Mutating an antibody Fv against a Serratia helix-turn-helix protein

The target was a helix-turn-helix domain-containing protein from Serratia, possibly just one domain of it.

Target sequence, whose residues carry no prefix below: MNTFRCCINQLAKERGITIKQIAQRIGVSRSTAVRMMNSDALSQSGRQMFAIAVGVTLKDINEICRMIDEMEGDFKKGDNHGH

Starting Fv, with heavy (H:) and light (L:) chains each numbered sequentially: VH: EVHLVESGGGLVQPGRSLRLSCAASGFTFSDHSMHWVRQAPGKGLEWVSDISKDSSYIGYADSVKGRFTVSRDNAKNSLYLQMNSLRGEDTAIYYCAKAPSGSYSILGRGLTVWGQGTTVTVSS VL: DIQMTQSPILLSASVGDRVTITCRASQSIGDYLNWYQQRTNGSPRLLIYAADNLLSGVPSRFSGSGSGTDFTLTINSLQPDDEADYYCQQSYEDSPITFGAGTRLEIK

Predicted complex (target, then binder):
Amino acid sequence: MNTFRCCINQLAKERGITIKQIAQRIGVSRSTAVRMMNSDALSQSGRQMFAIAVGVTLKDINEICRMIDEMEGDFKKGDNHGH
Amino acid sequence: EVHLVESGGGLVQPGRSLRLSCAASGFTFSDHSMHWVRQAPGKGLEWVSDISKDSSYIGYADSVKGRFTVSRDNAKNSLYLQMNSLRGEDTAIYYCAKAPSGSYSILGRGLTVWGQGTTVTVSS
Amino acid sequence: DIQMTQSPILLSASVGDRVTITCRASQSIGDYLNWYQQRTNGSPRLLIYAADNLLSGVPSRFSGSGSGTDFTLTINSLQPDDEADYYCQQSYEDSPITFGAGTRLEIK
């Protein structure tokens, strides 16, 4: 799963926010919000729109994504679970 | 490659001391909190101690307070556990483990890297 | 300290079975719960963080759920490689962290 998507999913879960509500707050359709969340090329301004929609800062989003990337990197180096 | 290697385990008599080391490589050691976790033979995992990246915060399990001292040397990428007044119940495999860097708790700070452990046996 | 109570202590099941391991916290810990696997003679390995987030290499037959005090780890369609000890661990507090006593999963 895309790191940004994981980050937004986790924040939405903790805040009781649906993807539809995020889309409304950003001012796009639900399908457009999902496409943006799954994009590997979402800009910092795009990430800022989601930060506002879930009630955190862009700094928070970027650090959470970095932590997810670290955890995934550690897991891969330690063992490939699929054996 | 992120790697943790414990050393310094052995057989010691009750009341004696032992010093464990954990050598870290493949990551910026000084950015991470570090943990000691032990496992007695046939038993579960027991948290022993942690130390923040700059040693400004240190925690101990009640069972080891006053007897064990955790420390780190960031210049040497090393974590230490000084174990004094050892008892039979301290017999265990001792693991060092790495937490993710950063201050955000939203992700539940799991221990993402573990060493292979070093065995301490306290027996008369 | 936050007590973590795991059940069952021992679980015996067949390949293909759906198995569930539960973990209860002595106080609400939100979703700050992690699951570890430890195979025989191996070190513990983080599988799931924040109650329900699988690390990408973990097989999709594993899932986590729960919040507050009650959490579950589920393995759908048990495989031989899943024989291991499983531990929950709260991370609601930065220090101390606490582990459940563990569940030994045996394949019949």

All structures and binding changes described here were computed, and none was checked by experiment.

Following L:Tyr49→Ile, predicted binding to the target was reduced. This framework position, just before CDR-L2, rested against target Met71 with either side chain. The light chain picked up contacts with Met1, but L:Ala50 lost its backbone hydrogen bond to Lys13 and H:Leu107 left Ile64. A short, branched side chain may have supported the surrounding interface less well than a flat ring. The starting design remained the incumbent, the best design so far.

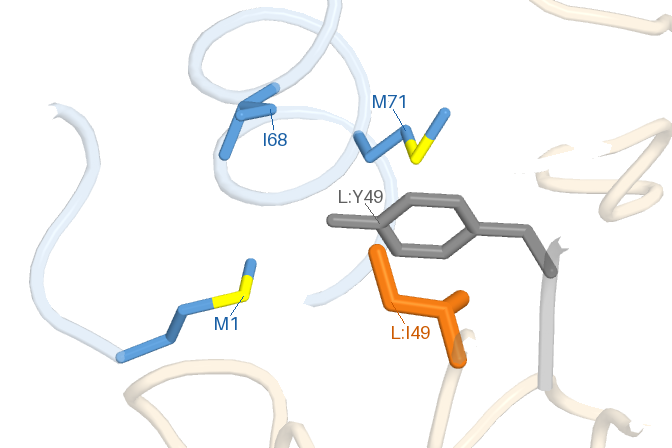
L:Tyr49→Ile near target Met1, Ile68 and Met71, with the old side chain in gray, the new one in orange and target residues in blue. Throughout, dashed lines are the polar contacts of just the one model drawn; the description keeps to bonds found in a majority of the models.

Basically, H:Thr112→Val pushed predicted binding downward. In CDR-H3, the threonine lay against Met71 and Asp74 and hydrogen-bonded to the aspartate. Valine has nearly the same shape, with a methyl in place of the hydroxyl. It kept the packing and added Phe75, but could not form the hydrogen bond, which was apparently worth more than the extra nonpolar contact. The threonine stayed.

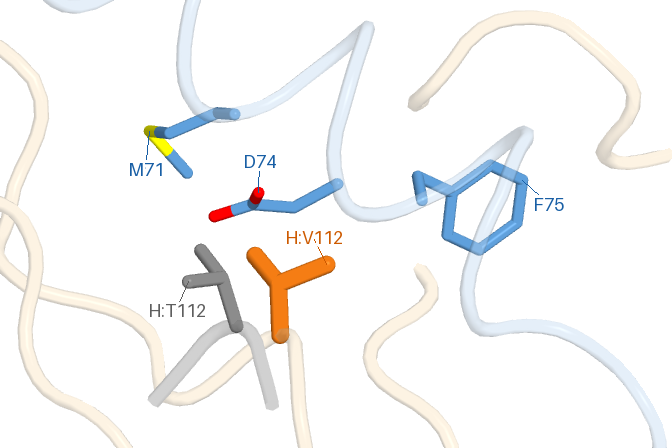
H:Thr112→Val beside target Met71, Asp74 and Phe75.

Here L:Asn53→Lys lowered predicted binding sharply. The CDR-L2 asparagine had hydrogen-bonded to Gln10, whereas the variant could not be placed reliably on the target. Losing the amide pairing and bringing a positive charge near Lys13 were possible causes, though neither could be established without a trustworthy structure.

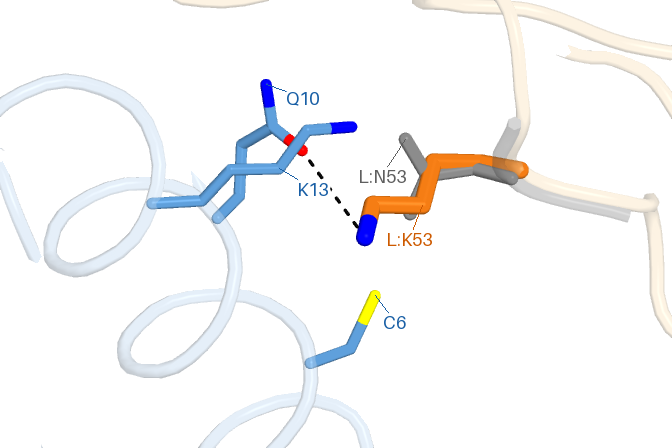
L:Asn53→Lys with target Cys6, Gln10 and Lys13.

The L:Tyr49→Phe change was predicted to help binding. Tyrosine had packed against Met71, and phenylalanine reached Met1 and Cys6 as well. Elsewhere, L:Tyr32 gained a hydrogen bond to Glu14 and L:Ser56 gained one to the Met1 backbone. Dropping the hydroxyl while keeping the ring probably suited this nonpolar, sulfur-rich patch. This variant became the incumbent.

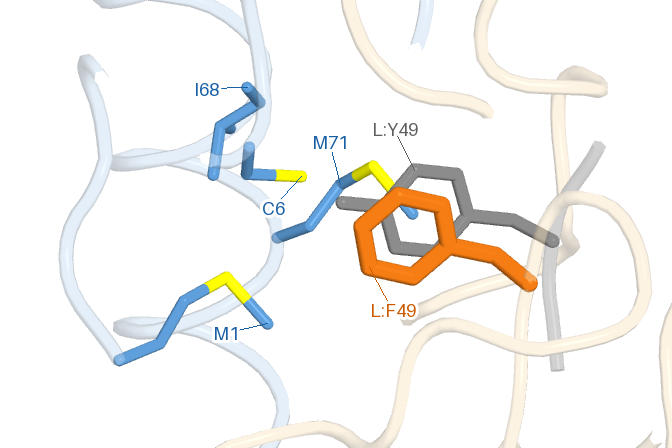
L:Tyr49→Phe among target Met1, Cys6, Ile68 and Met71.

Following L:Ala50→Leu, modelled binding was greatly reduced. The CDR-L2 alanine had only grazed Gln10 and Lys13. Leucine pressed against Gln10, but the hydrogen bond from L:Asn53 to that glutamine disappeared, as did the contact between H:Leu107 and Met71. The added bulk seemed to disturb its neighbors, so a lightly contacting residue was not necessarily a sign of spare room. Alanine was retained.

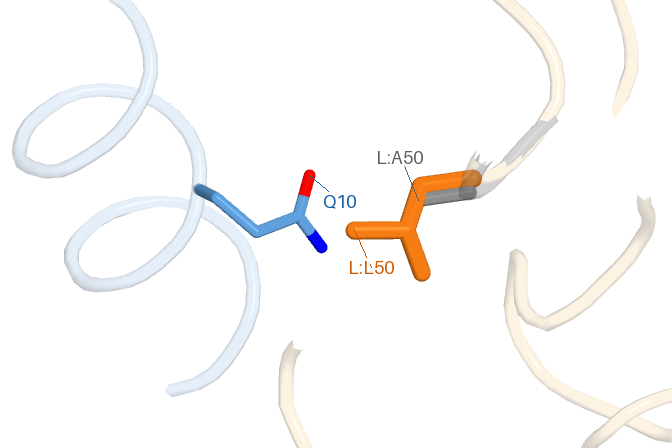
L:Ala50→Leu next to target Gln10.

Basically, L:Phe49→Met pushed predicted binding far downward. The incumbent's ring touched Met1, Cys6 and Met71, while the methionine variant yielded no dependable bound structure. Methionine is hydrophobic too, but it is narrower and more flexible. Together with the isoleucine result, this suggested that the position needed a rigid aromatic ring, and phenylalanine stayed.

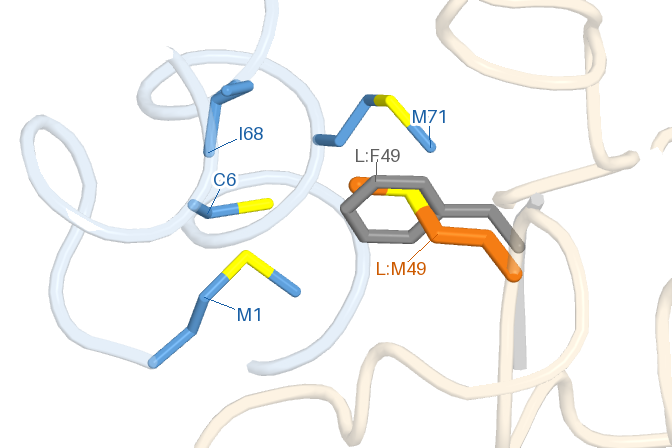
L:Phe49→Met amid target Met1, Cys6, Ile68 and Met71.

Here H:Gly110→Val raised predicted binding. The CDR-H3 glycine had made no consistent contact with the target, and valine supplied a small hydrophobic side chain against Met71. Other contacts shifted too: H:Pro100 reached Met67 and H:Ser103 formed backbone and side-chain hydrogen bonds to Glu63, while H:Tyr104 left Asp60 and H:Val2 left Lys77. The benefit may have come from covering Met71, from restricting a flexible loop, or from both. This variant, carrying L:Phe49 and H:Val110, became the incumbent.

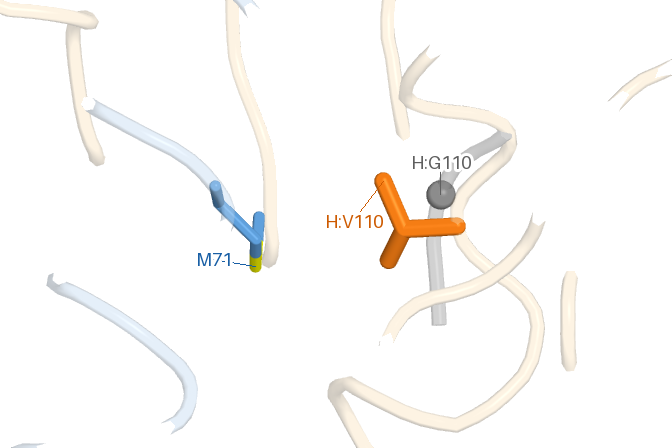
H:Gly110→Val alongside target Met71.

The H:Ser101→Pro change hurt computed binding badly. This CDR-H3 serine had used both its backbone and its side chain to hydrogen-bond with Arg66 and Glu70. Proline has neither a hydroxyl nor a backbone NH, and it merely leaned on Glu70. H:Tyr104 also lost its packing on Glu14, although H:Leu107 gained Ile68. Removing the polar partner of two charged residues was the likely cost, and the serine was kept.

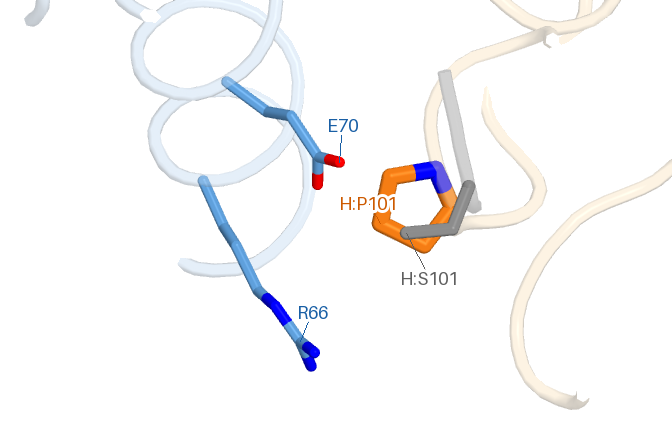
H:Ser101→Pro facing target Arg66 and Glu70.

Following L:Leu55→Phe, expected binding was much reduced. The CDR-L2 leucine had nestled against Glu72 and Phe75, but the model could not settle on a convincing complex for the variant. An aromatic pairing with Phe75 might look attractive, yet the wider, stiffer ring may simply not have fitted. The incumbent stood.

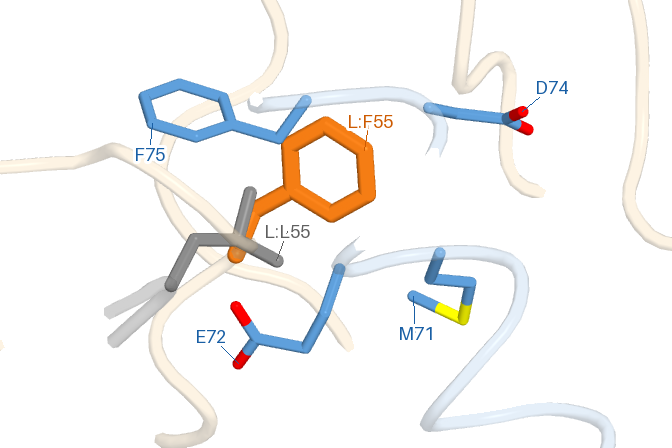
L:Leu55→Phe, laid onto the earlier design's pose, with target Met71, Glu72, Asp74 and Phe75.

Basically, H:Ser103→Ala left predicted binding about where it was. The CDR-H3 serine had bonded to Glu63 through both backbone and hydroxyl. Alanine preserved the backbone bond, and H:Ile106 gained a contact with Glu14. The hydroxyl therefore seemed to add little, or its loss was offset. With no clear advantage, the mutation was not carried forward.

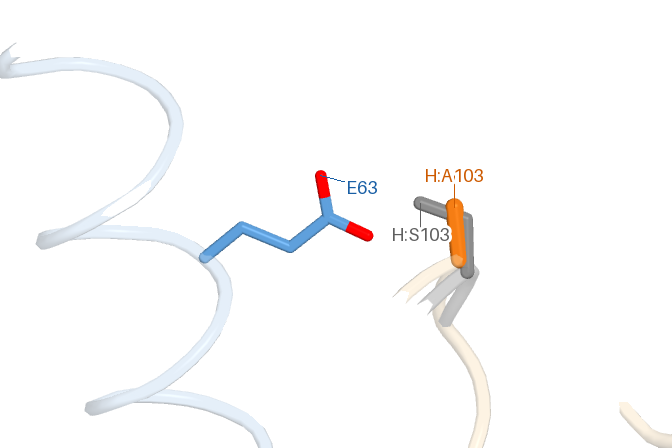
H:Ser103→Ala by target Glu63.

Here L:Asn53→Phe lowered predicted binding. The asparagine had touched Cys6 and hydrogen-bonded to Gln10. Phenylalanine packed against Cys6 and Ile68 but gave up the hydrogen bond, and L:Phe49 lost its own contact with Cys6. With lysine also disfavored, the position appeared to prefer a compact, neutral partner for Gln10, so asparagine remained.

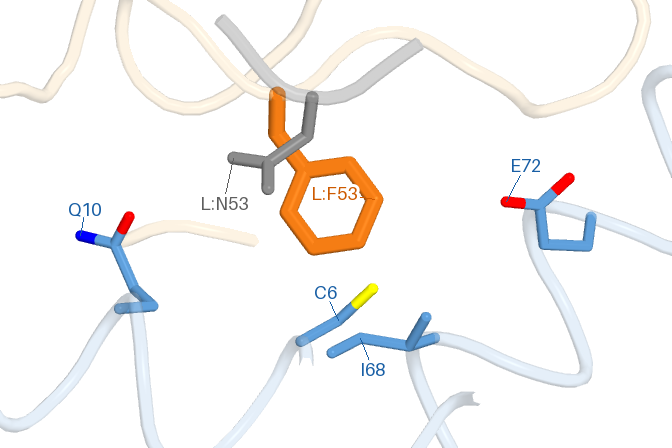
L:Asn53→Phe with target Cys6, Gln10, Ile68 and Glu72.

The L:Leu55→Tyr change was predicted to hurt binding severely. In place of leucine's packing against Glu72 and Phe75, there was again no credible bound arrangement to inspect. Both aromatic replacements had now behaved alike, pointing to the ring's size or shape as the likelier problem, with or without a hydroxyl. Leucine stayed.

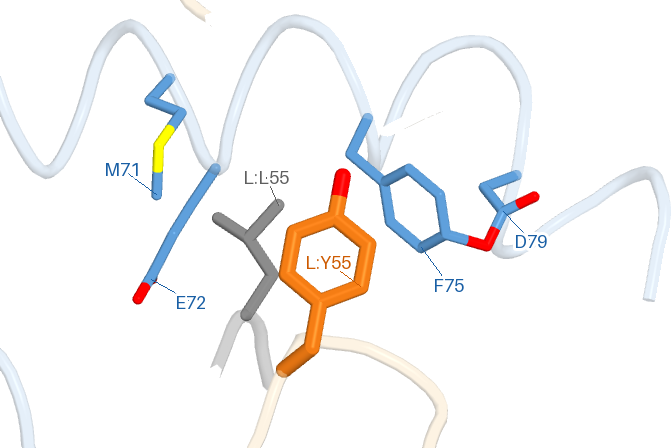
L:Leu55→Tyr near target Met71, Glu72, Phe75 and Asp79.

Following H:Tyr104→Arg, modelled binding was strongly reduced. In the incumbent, this CDR-H3 tyrosine bridged helical parts of the target, packing against Gln10, Leu11, Glu14, Ile64 and Met67 and hydrogen-bonding to Glu14. Arginine formed a salt bridge with Glu14 and still touched Ile64 and Met67, but it lost Gln10 and Leu11 and brought its charge close to Arg15. The salt bridge apparently could not make up for the lost ring and the probable repulsion, and the tyrosine was retained.

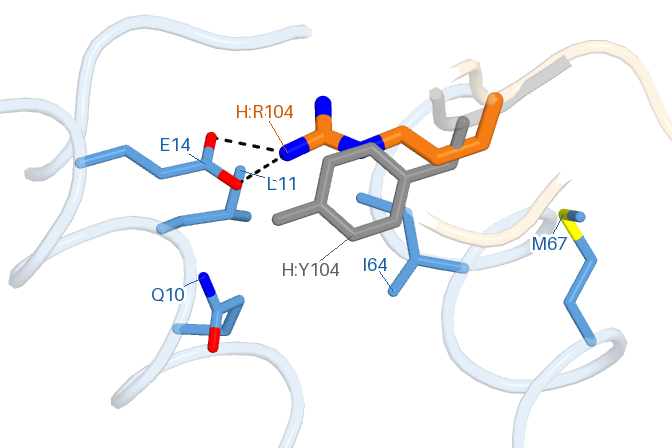
H:Tyr104→Arg among target Gln10, Leu11, Glu14, Ile64 and Met67.

Basically, H:Ser103→Thr made no clear difference to predicted binding. Threonine kept the backbone hydrogen bond to Glu63 but, despite having a hydroxyl, did not reproduce serine's side-chain bond. This agreed with the alanine variant and suggested that the side-chain bond was dispensable. The incumbent was unchanged.

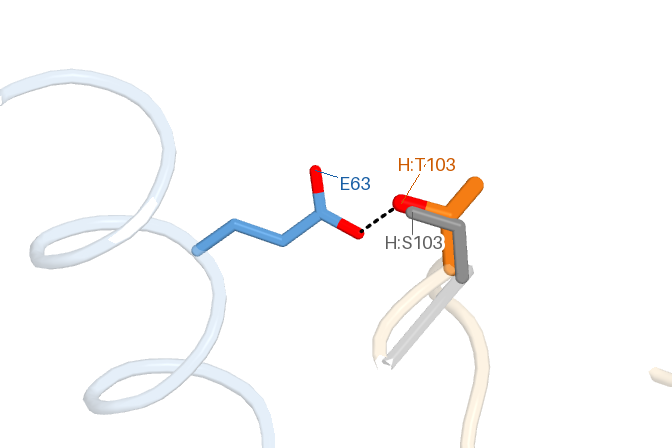
H:Ser103→Thr beside target Glu63.

Here H:Tyr104→Ile lowered computed binding. Isoleucine held on to Ile64 and Met67 and added Glu63, but lost tyrosine's contacts with Gln10, Leu11 and Glu14, including the hydrogen bond. The H:Ser103 side chain also let go of Glu63. The shorter residue seemed able to serve only one side of the site, and it was not adopted.

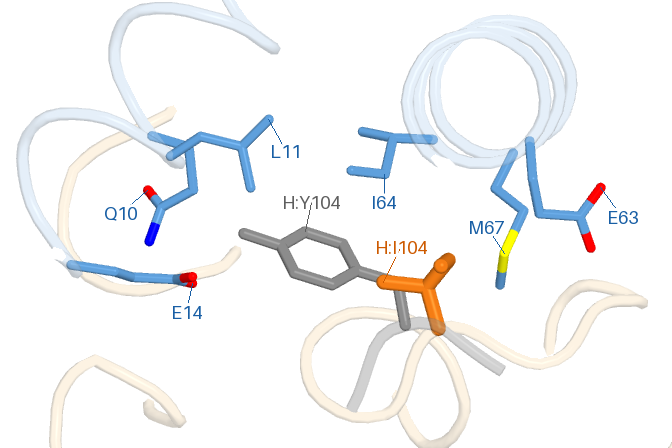
H:Tyr104→Ile with target Gln10, Leu11, Glu14, Glu63, Ile64 and Met67.

The H:Tyr104→Met change hurt predicted binding considerably. Like isoleucine, methionine packed against Glu63, Ile64 and Met67 and left Gln10, Leu11 and Glu14 behind. A new hydrogen bond elsewhere, from H:Glu1 to His81, did not compensate. A long, flexible chain was evidently no substitute for a broad ring with a polar tip, so tyrosine remained.

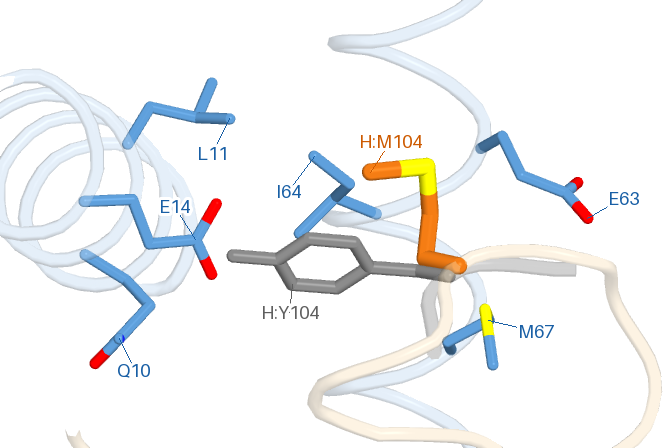
H:Tyr104→Met amid target Gln10, Leu11, Glu14, Glu63, Ile64 and Met67.

Following H:Tyr104→Leu, predicted binding was steeply reduced. Of tyrosine's partners, leucine retained only Ile64 and Met67, and H:Ser103 lost its side-chain bond to Glu63. Every replacement here had surrendered the packing against Gln10, Leu11 and Glu14, a plausible shared cause of the decline. The contacts did not explain why isoleucine suffered less than methionine or leucine. The incumbent held.

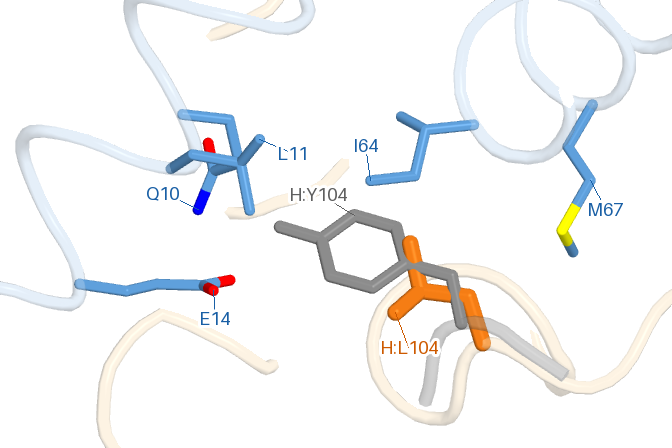
H:Tyr104→Leu near target Gln10, Leu11, Glu14, Ile64 and Met67.

Basically, L:Leu54→Lys left predicted binding about level. Both side chains at this CDR-L2 position only brushed Met1 and Glu72, and lysine formed no salt bridge with the glutamate. The position was probably too peripheral for its chemistry to matter much, and leucine was kept.

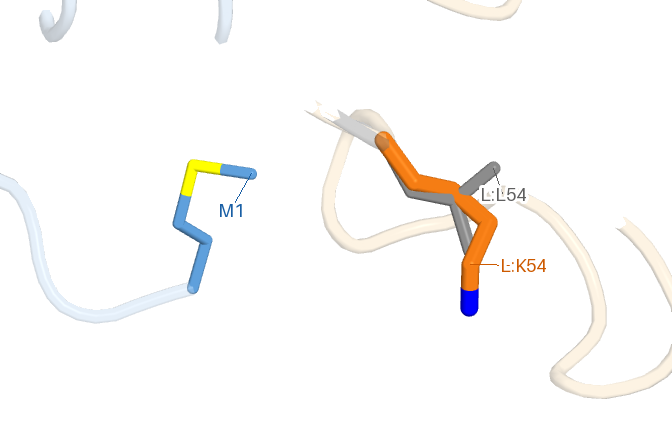
L:Leu54→Lys next to target Met1.

The best design overall was L:Tyr49→Phe/H:Gly110→Val. It was predicted to bind far better than the starting Fv, and its interface was modelled with confidence.

Final sequence: VH: EVHLVESGGGLVQPGRSLRLSCAASGFTFSDHSMHWVRQAPGKGLEWVSDISKDSSYIGYADSVKGRFTVSRDNAKNSLYLQMNSLRGEDTAIYYCAKAPSGSYSILGRVLTVWGQGTTVTVSS VL: DIQMTQSPILLSASVGDRVTITCRASQSIGDYLNWYQQRTNGSPRLLIFAADNLLSGVPSRFSGSGSGTDFTLTINSLQPDDEADYYCQQSYEDSPITFGAGTRLEIK

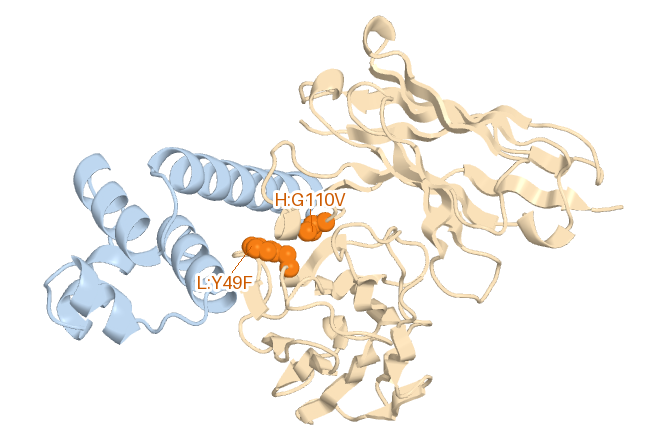
The whole final complex, with the target in pale blue, the Fv in pale orange and the side chains that differ from the start as orange spheres.

The predictions favored close nonpolar packing around target Met71, with an aromatic ring lacking a hydroxyl at L:49 and a small hydrophobic side chain at H:110, alongside H:Pro100 and H:Leu107. They also favored tyrosine at H:104, whose ring spanned Leu11, Ile64 and Met67 while its hydroxyl could serve Glu14. Around this core they preferred compact hydrogen-bonding residues: H:Ser101 for Arg66 and Glu70, H:Thr112 for Asp74, and L:Asn53 for Gln10. Salt bridges completed the modelled interface, from H:Lys98 to Glu70 and Asp74, from L:Asp31 and L:Asp52 to Lys13, and from L:Arg45 to Asp79, though these were never tested by mutation.

The predictions disfavored added bulk at L:Ala50, aromatic rings at L:Leu55, nonaromatic residues at L:49 and H:104, and positive charges placed near Lys13 or Arg15. H:103 and L:54 tolerated the substitutions tried, without benefit. Above all, they favored adding hydrophobic contact around Met71 while leaving the hydrogen bonds to Gln10, Glu14, Arg66, Glu70 and Asp74 intact.